Nanobody variants against the PLC-3 SH2 domain

The target is the SH2 domain of 1-phosphatidylinositol 4,5-bisphosphate phosphodiesterase gamma plc-3 from Caenorhabditis elegans.

Target sequence: WFHGRCERDEAKKRILEHKEKGNGLFMIRDSNLFIGDFSLSILHDGKVHHVRIRSKIIDKEKKYYFMDNKVCDTLYELVSYYTRHYLTTAHFKMVLTIPC

Starting nanobody, numbered sequentially along the chain: QVQLQESGGGLVQPGSSLRLSCAASGFTFSDYDMHWVRQAPGKGPEWVSIIYYDDGEKNYATSVKGRFSISRDNPSKTLYLQMNSLRPEDSAVYYCAREYQDVPFIEDEDFEIMYRGQGTQVTVSS

A model of the two together, with the target as the first chain:
């Protein structure tokens, strides 16, 4: 699911090529908007959304989160958590279902 | 409660410079990334710049890169935007902004749902 330096337009293209797999088809990539950070690109109702993966330093180690009530030690832990728990945004509520 | 107040806008000629300021209160300013967002009449919000809280790294929209410079002064809880080589297309209301941390942030869709002040008008015209 980690696509690295994939551009957001390319991420949208890759996800839409597999849109038959349904809502929650996703990838993680380097953020184009927030250089040095990561983004989640995810399919919902025919549209690809790009969600900021926030970070902060705790005890000299970088941690990752979508919102401050669930902070994870790694991107792997963050992804694993949200395959089992709803990601609720202003625009949708769903889990990460299928890696792209 | 989060409060943000922008200032420093005005009417200037093309090629001029302006420095915007934003006074912040109601939160621990040094713990948050800060943004500048602008909105021209009849258009949606346009993201301009971010400065990160932890290392002071900065990023800019392509349309302003090389002309604008974001900075912050954590002791005075103040955010700045230095705008150089201003163009008529830079005319807008400029807002300083902070994300809600208890909601995931959707890039390009959530710039209108952030903490922000009343804004400061920048008008670039000959």
């Amino acid at each position: 699911w980690f696509h690295g330096r994939c551009e957001r337009d390319e991420a949208k293209k890759r996800i839409l090529e597999h849109k038959e797999k349904g809502n929650g088809l996703f990838m993680i990539r380097d953020s184009n908007l927030f250089i040095g950070d990561f983004s989640l690109s995810i399919l919902h109702d025919g549209k690809v959304h790009h969600v900021r993966i926030r970070s902060k330093i705790i005890d000299k180690e970088k941690k990752y989160y979508f919102m401050d009530n669930k902070v994870c030690d790694t991107l792997y832990e963050l992804v694993s958590y949200y395959t089992r728990h709803y990601l609720t945004t202003a625009h949708f509520k769903m889990v990460l279902t299928i890696p792209c | 409660q989060v409060q943000l107040q922008e200032s420093g806008g005005g009417l200037v000629q093309p090629g001029s410079s302006l420095r915007l300021s934003c006074a912040a209160s109601g939160f621990t300013f040094s713990d948050y990334d800060m943004h500048w967002v602008r909105q021209a009449p009849g258009k949606g919000p346009e993201w301009v710049s971010i400065i990160y809280y932890d290392d002071g790294e900065k990023n800019y929209a392509t349309s302003v890169k090389g002309r604008f410079s974001i900075s912050r002064d954590n002791p005075s809880k103040t955010l700045y935007l230095q705008m150089n080589s201003l163009r008529p297309e830079d005319s807008a209301v400029y807002y300083c902004a902070r994300e809600y941390q208890d909601v995931p942030f959707i890039e390009d869709e959530d710039f209108e749902i952030m903490y922000r002040g009343q804004g400061t008008q920048v008008t670039v015209s000959s």

All structures here are computed models of the binder on its target, and the binding outcomes are predictions drawn from them, not measurements.

Step 1 makes Val103Ile in CDR3 of the starting design, which serves as the first reference. Val103 hydrogen-bonds through its backbone to target Arg54. Predicted binding is improved, and the variant becomes the reference. Ile103 keeps the same backbone bond and adds no steady contact, so the contacts do not explain the gain. A slightly larger aliphatic side chain may simply fit the local space better.

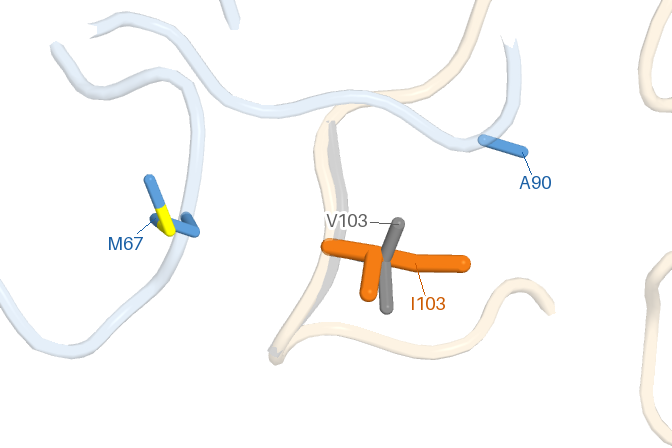
Val103Ile, with the old side chain in gray, the new one in orange and target Met67 and Ala90 in blue. In every panel, a dashed line is a polar contact in that particular model; the description keeps to bonds found in a majority of the models.

Step 2 is Asp108Ser in CDR3, where the aspartate forms a salt bridge with target Arg8. The variant scores below the reference and is set aside. Ser108 still hydrogen-bonds to Arg8, but binder Glu107 loses its own salt bridge to that arginine, and binder Glu109 no longer rests against target His91. In this reference, a neutral hydroxyl seems to hold the acidic stretch of the loop in place less well than the carboxylate does.

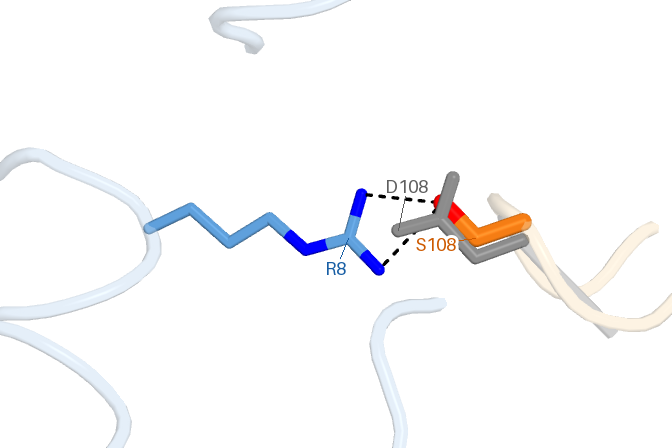
Asp108Ser beside target Arg8.

Step 3 tries Ile50Asp in CDR2. The isoleucine lies against the ring of target Phe34. The result is a large predicted loss, and Ile50 stays. The model cannot place this variant reliably on the target, so there are no new contacts to read. The likely cost is that of taking a charged group out of water and putting it at a nonpolar contact.

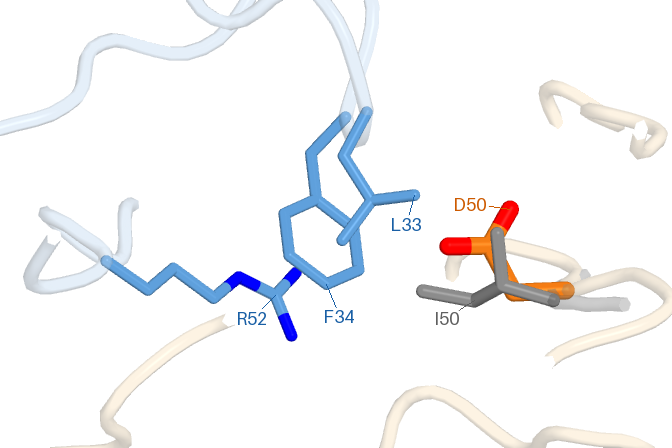
Ile50Asp with target Leu33, Phe34 and Arg52.

Step 4 returns to CDR3 with Ile103Tyr, at a residue whose backbone bonds to target Arg54. By the score the variant is far inferior, so the reference keeps Ile103. No dependable complex emerges. Since valine and isoleucine are both accommodated, the position probably has room for a compact branched side chain but not for a long aromatic one with a polar tip.

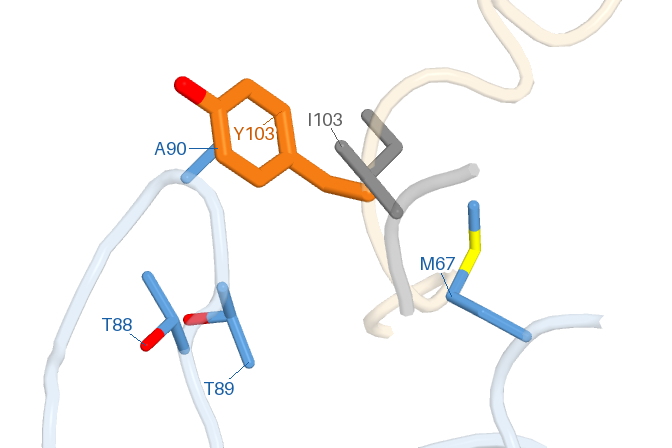
Ile103Tyr near target Met67, Thr88, Thr89 and Ala90.

Step 5, Asp108Gly, removes the CDR3 side chain that pairs with target Arg8. Predicted binding is reduced, and the mutation is not kept. Gly108 has no lasting contact with the target. The missing charge pair, perhaps along with a more flexible backbone, appears to be a cost that the rest of this reference does not absorb.

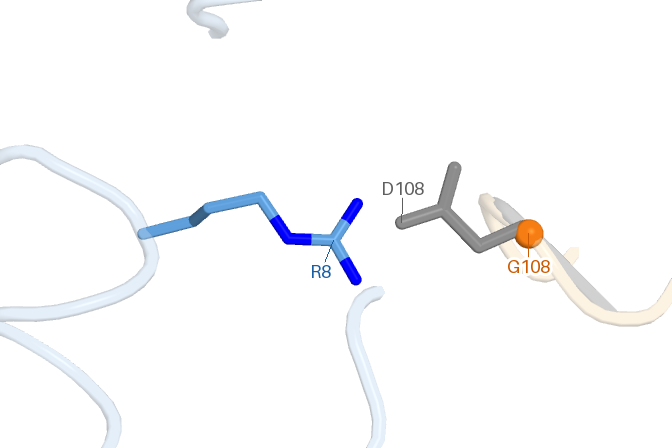
Asp108Gly and target Arg8.

Step 6 adds a hydroxyl to a CDR3 ring with Phe105Tyr. Phe105 lies against target Arg52, and their backbones are hydrogen-bonded. The variant scores far below the reference and is dropped. Its placement on the target is too uncertain to yield contacts. Such a strong response to a small addition suggests a closely enclosed ring, with no room or bonding partner for the hydroxyl.

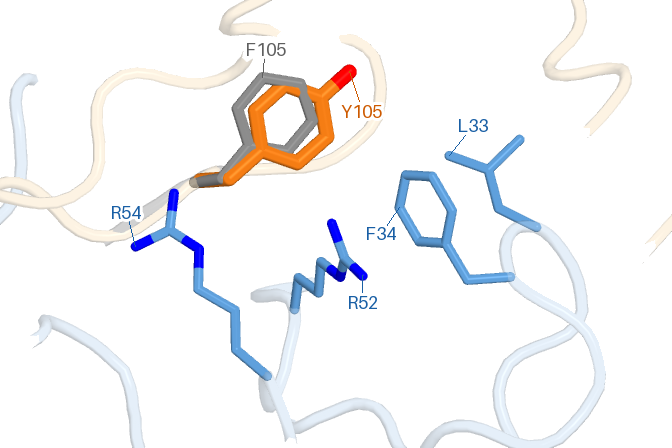
Phe105Tyr among target Leu33, Phe34, Arg52 and Arg54.

Step 7 is Tyr52Lys in CDR2, where the tyrosine hydrogen-bonds to the backbone of target Phe34 and Ile35. This gives a predicted gain, and the reference now carries Tyr52Lys/Val103Ile. Lys52 keeps the bond to the Ile35 backbone and forms a salt bridge with target Asp37. Like charges also come close: Lys52 approaches target Lys62, and binder Asp33 approaches target Asp37. The new salt bridge plausibly outweighs these repulsions, as the long, flexible lysine supplies a counter-charge that tyrosine cannot.

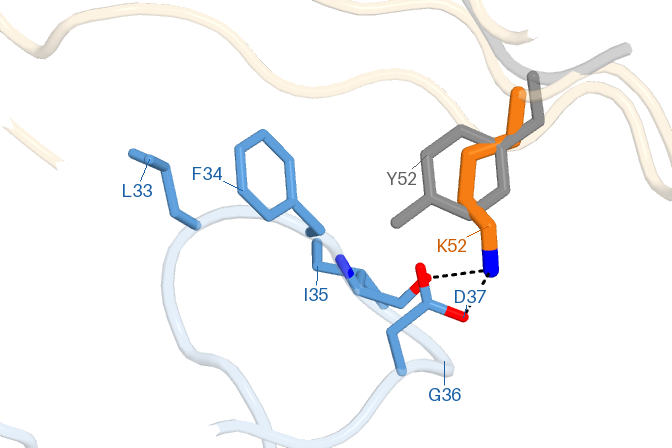
Tyr52Lys along the target loop from Leu33 to Asp37.

Step 8 makes Tyr100Lys in CDR3. Tyr100 reaches target Arg54 through a backbone hydrogen bond. Predicted binding is essentially unchanged, and the reference retains tyrosine. Lys100 makes the same bond, while binder Gln101 gains contact with the ring of target Tyr65. The position seems to contribute through its main chain, which would explain why such different side chains fare alike.

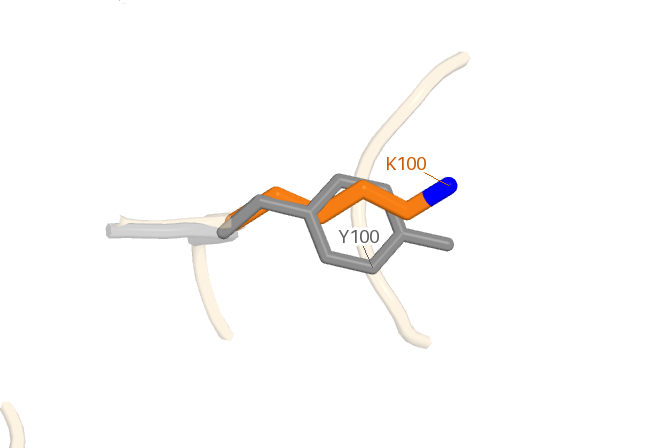
Tyr100Lys, with no target residue close enough to be drawn.

Step 9 changes the next CDR3 residue with Gln101Pro. The glutamine sits against target Arg54 and Asp68, hydrogen-bonds to target Tyr65 and shares a backbone hydrogen bond with Asp68. The variant is inferior by the score, so Gln101 remains. Pro101 preserves the contacts with Asp68 and bonds to Arg54 through its backbone, but it neither lies along Arg54 nor reaches Tyr65. The loss probably reflects the missing length and polar amide of glutamine.

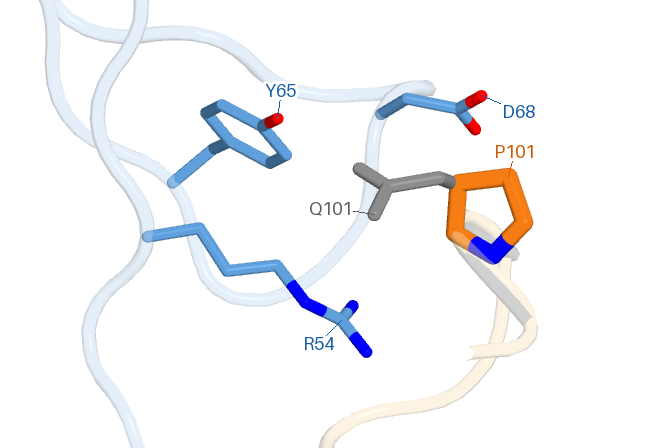
Gln101Pro with target Arg54, Tyr65 and Asp68.

Step 10 moves to CDR1 with His35Tyr, at a residue in contact with target Phe34. The outcome is a predicted loss, and the reference stands. Tyr35 still touches Phe34 and adds a hydrogen bond to target Arg52, while binder Lys52 is no longer near target Lys62. These changes look favorable and do not account for the result. One possibility is that the larger ring crowds its surroundings.

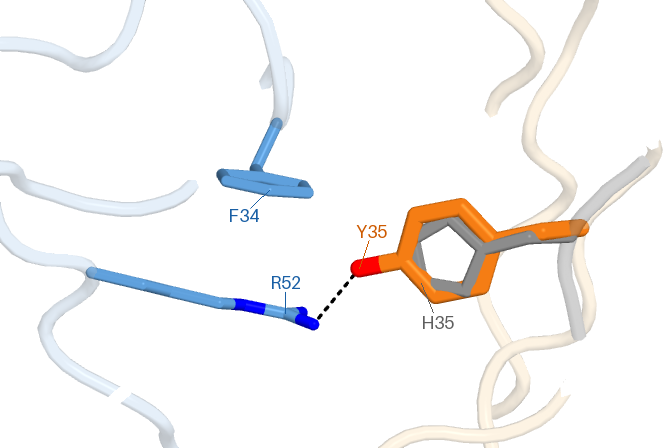
His35Tyr beside target Phe34 and Arg52.

Step 11 is Glu107Gln in CDR3. On the target, Glu107 forms salt bridges with Arg8 and Arg29, hydrogen-bonds to Ser39, fits against Leu33, Phe34 and His50, and pairs its backbone with that of His50. Predicted binding is sharply reduced, and glutamate is retained. The variant has no trustworthy modeled position on the target. Glutamine has nearly the same size and shape, so the negative charge is very likely what this arginine-lined site requires.

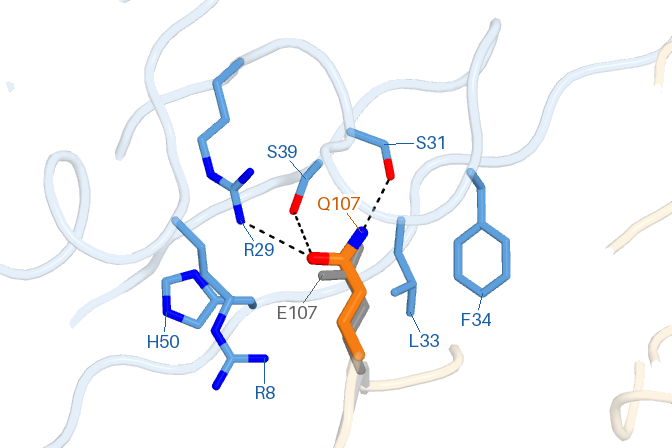
Glu107Gln amid target Arg8, Arg29, Ser31, Leu33, Phe34, Ser39 and His50.

Step 12 tries Ile106Thr, where the CDR3 isoleucine nestles against target Thr89, His91 and Phe92. The variant scores below the reference and is not carried forward. Of those contacts, Thr106 keeps only His91. Farther away, binder Tyr53 loses its hold on target Lys56 and Ile57, and binder Lys52 lies near target Arg52 instead of Lys62. The smaller, more polar threonine probably underfills a hydrophobic patch, and the binder may shift as a result.

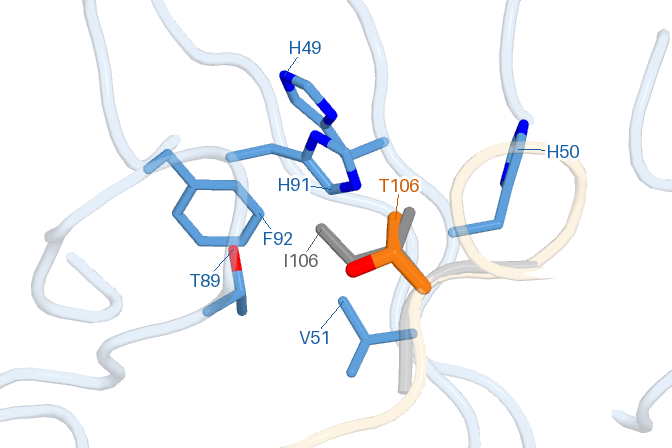
Ile106Thr with target His49, His50, Val51, Thr89, His91 and Phe92.

Step 13, Asp110Leu, replaces a CDR3 aspartate that hydrogen-bonds to target His91. A large predicted loss follows, and Asp110 stays. Leu110 finds no steady partner on the target. Among the changes elsewhere, binder Tyr53 loses its bond to the target Ile57 backbone and binder Glu99 stops leaning on target Arg52, while binder Trp47 meets target Phe34 and binder Lys52 bonds to target Ser55. The loss seems large for the His91 bond alone, so the aspartate may also help to shape CDR3.

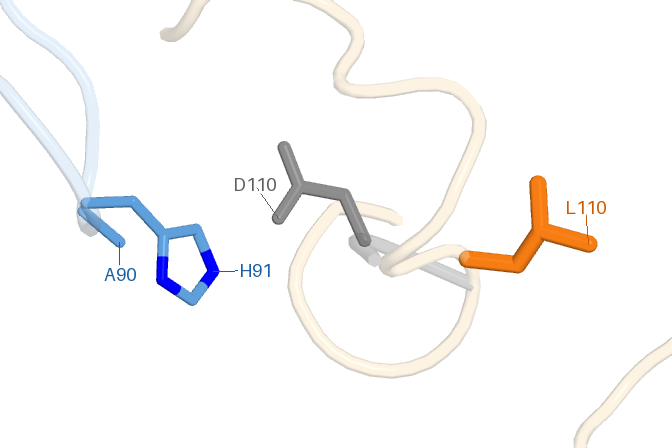
Asp110Leu near target Ala90 and His91.

Step 14 is Glu109Ala in CDR3. The glutamate forms a salt bridge with target Lys47, hydrogen-bonds to target His49 and touches target His91. The variant scores about level with the reference, which keeps Glu109. Ala109 retains only the His91 contact, while binder Ile106 gains contact with target Val51 and binder Glu107 with target Arg52. These may compensate, or the polar contacts may be worth little because water competes for them.

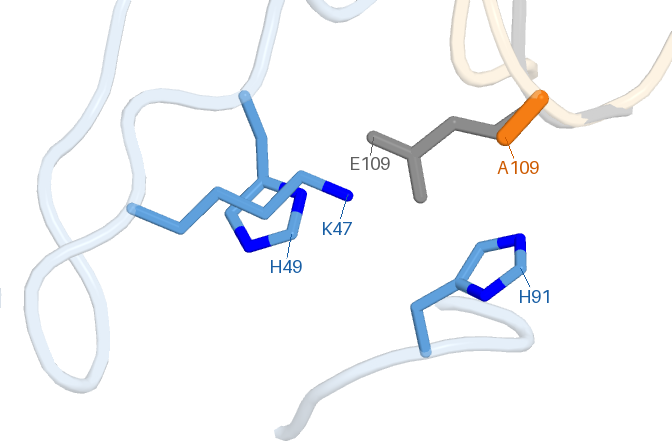
Glu109Ala with target Lys47, His49 and His91.

Step 15 makes Asp110Pro, again at the CDR3 residue bonded to target His91. The variant is far inferior by the score and is discarded. Pro110 makes no persistent target contact, and binder Tyr53 comes away from target Lys56. As with leucine, binder Trp47 meets target Phe34, and binder Lys52 sits by target Ser55 and Arg52. Similar results from such differently shaped residues point to the missing aspartate as the common cause, although proline may also strain the loop.

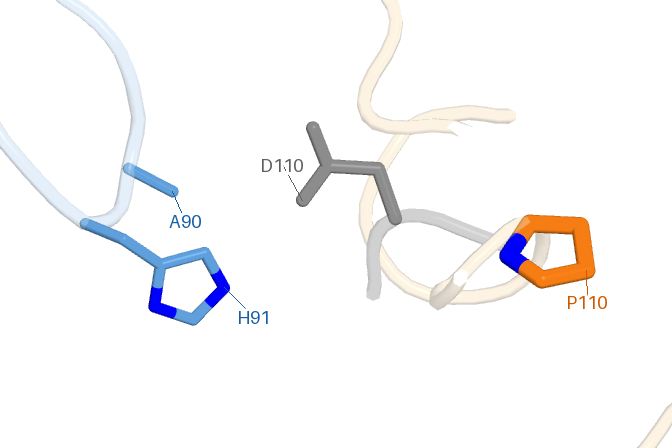
Asp110Pro near target Ala90 and His91.

Step 16 is Ile50Pro, at the CDR2 residue that lies against target Phe34. This variant is superior by the score, and the reference becomes Ile50Pro/Tyr52Lys/Val103Ile. Pro50 touches target Leu33 as well as Phe34, binder Asp33 and Lys52 also close in on Phe34, and the backbone of binder Asp31 bonds to target Lys56. The like-charge approaches that appear in step 7 are gone, though so is a bond from binder Asn59 to the target Leu33 backbone. The compact ring seems to let CDR1 and CDR2 settle more closely while keeping the contact nonpolar, which aspartate does not.

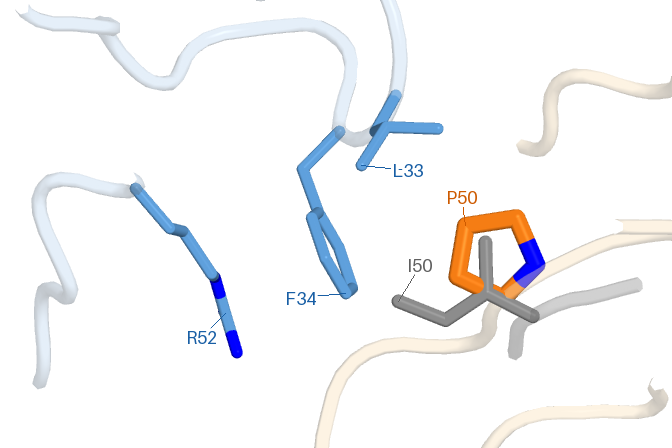
Ile50Pro with target Leu33, Phe34 and Arg52.

Step 17 applies Asp108Gly to this reference, in which the CDR3 aspartate still pairs with target Arg8. Predicted binding is about the same, and Asp108 is kept. Gly108 only grazes Arg8. The same mutation gives a loss in step 5, before Ile50Pro/Tyr52Lys is present, so a better seated CDR2 may make this salt bridge less important. No variant shows which of those mutations is responsible.

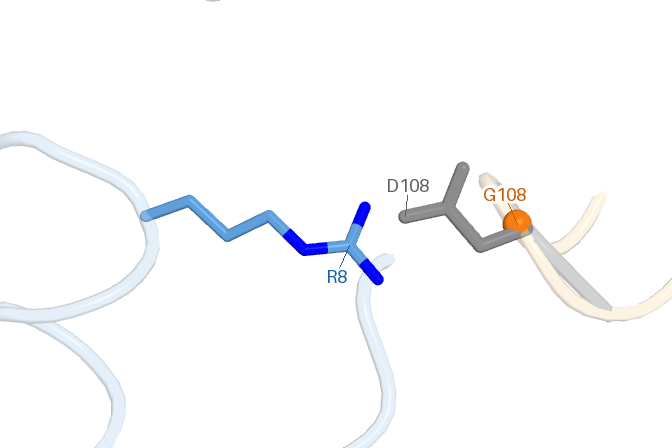
Asp108Gly beside target Arg8.

The best design overall is Ile50Pro/Tyr52Lys/Val103Ile, from step 16. It scores far above the starting design, and its interface is modeled with confidence.

Its sequence is: QVQLQESGGGLVQPGSSLRLSCAASGFTFSDYDMHWVRQAPGKGPEWVSPIKYDDGEKNYATSVKGRFSISRDNPSKTLYLQMNSLRPEDSAVYYCAREYQDIPFIEDEDFEIMYRGQGTQVTVSS

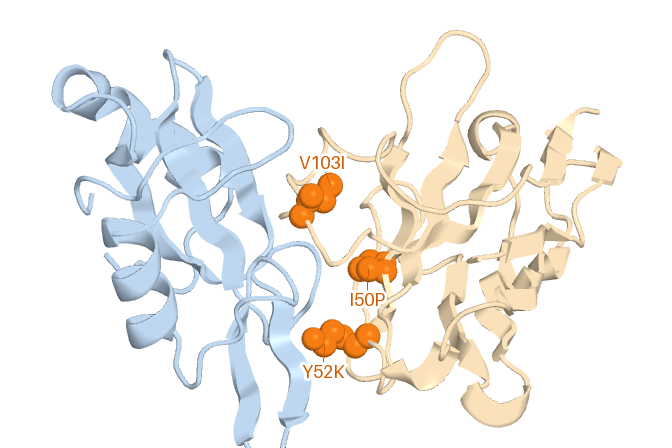
The whole complex, with the target in pale blue, the binder in pale orange and the side chains of Ile50Pro/Tyr52Lys/Val103Ile as orange spheres.

The predictions favor a binder whose CDR3 runs along the target strand at His50 and Arg52 and presents a negative charge, Glu107, to target Arg8 and Arg29. Around that anchor they favor phenylalanine at binder position 105, a hydrophobic side chain of isoleucine's size at 103 and 106, glutamine at 101, and aspartate at 110 facing target His91. Binder Asp33, Tyr53, Glu99 and Pro104 also sit in the modeled interface, but no mutation tests them. Positions 100 and 109 tolerate the replacements tried, and the value of Asp108 depends on the rest of the design.

In CDR1 and CDR2, the predictions favor a compact nonpolar residue at binder position 50, with proline ahead of isoleucine against target Leu33 and Phe34. They also favor histidine over tyrosine at 35, and a lysine at 52 that can reach target Asp37. They weigh most heavily against neutralizing Glu107, placing aspartate at 50, putting tyrosine at 103 or 105, and replacing Asp110 with leucine or proline.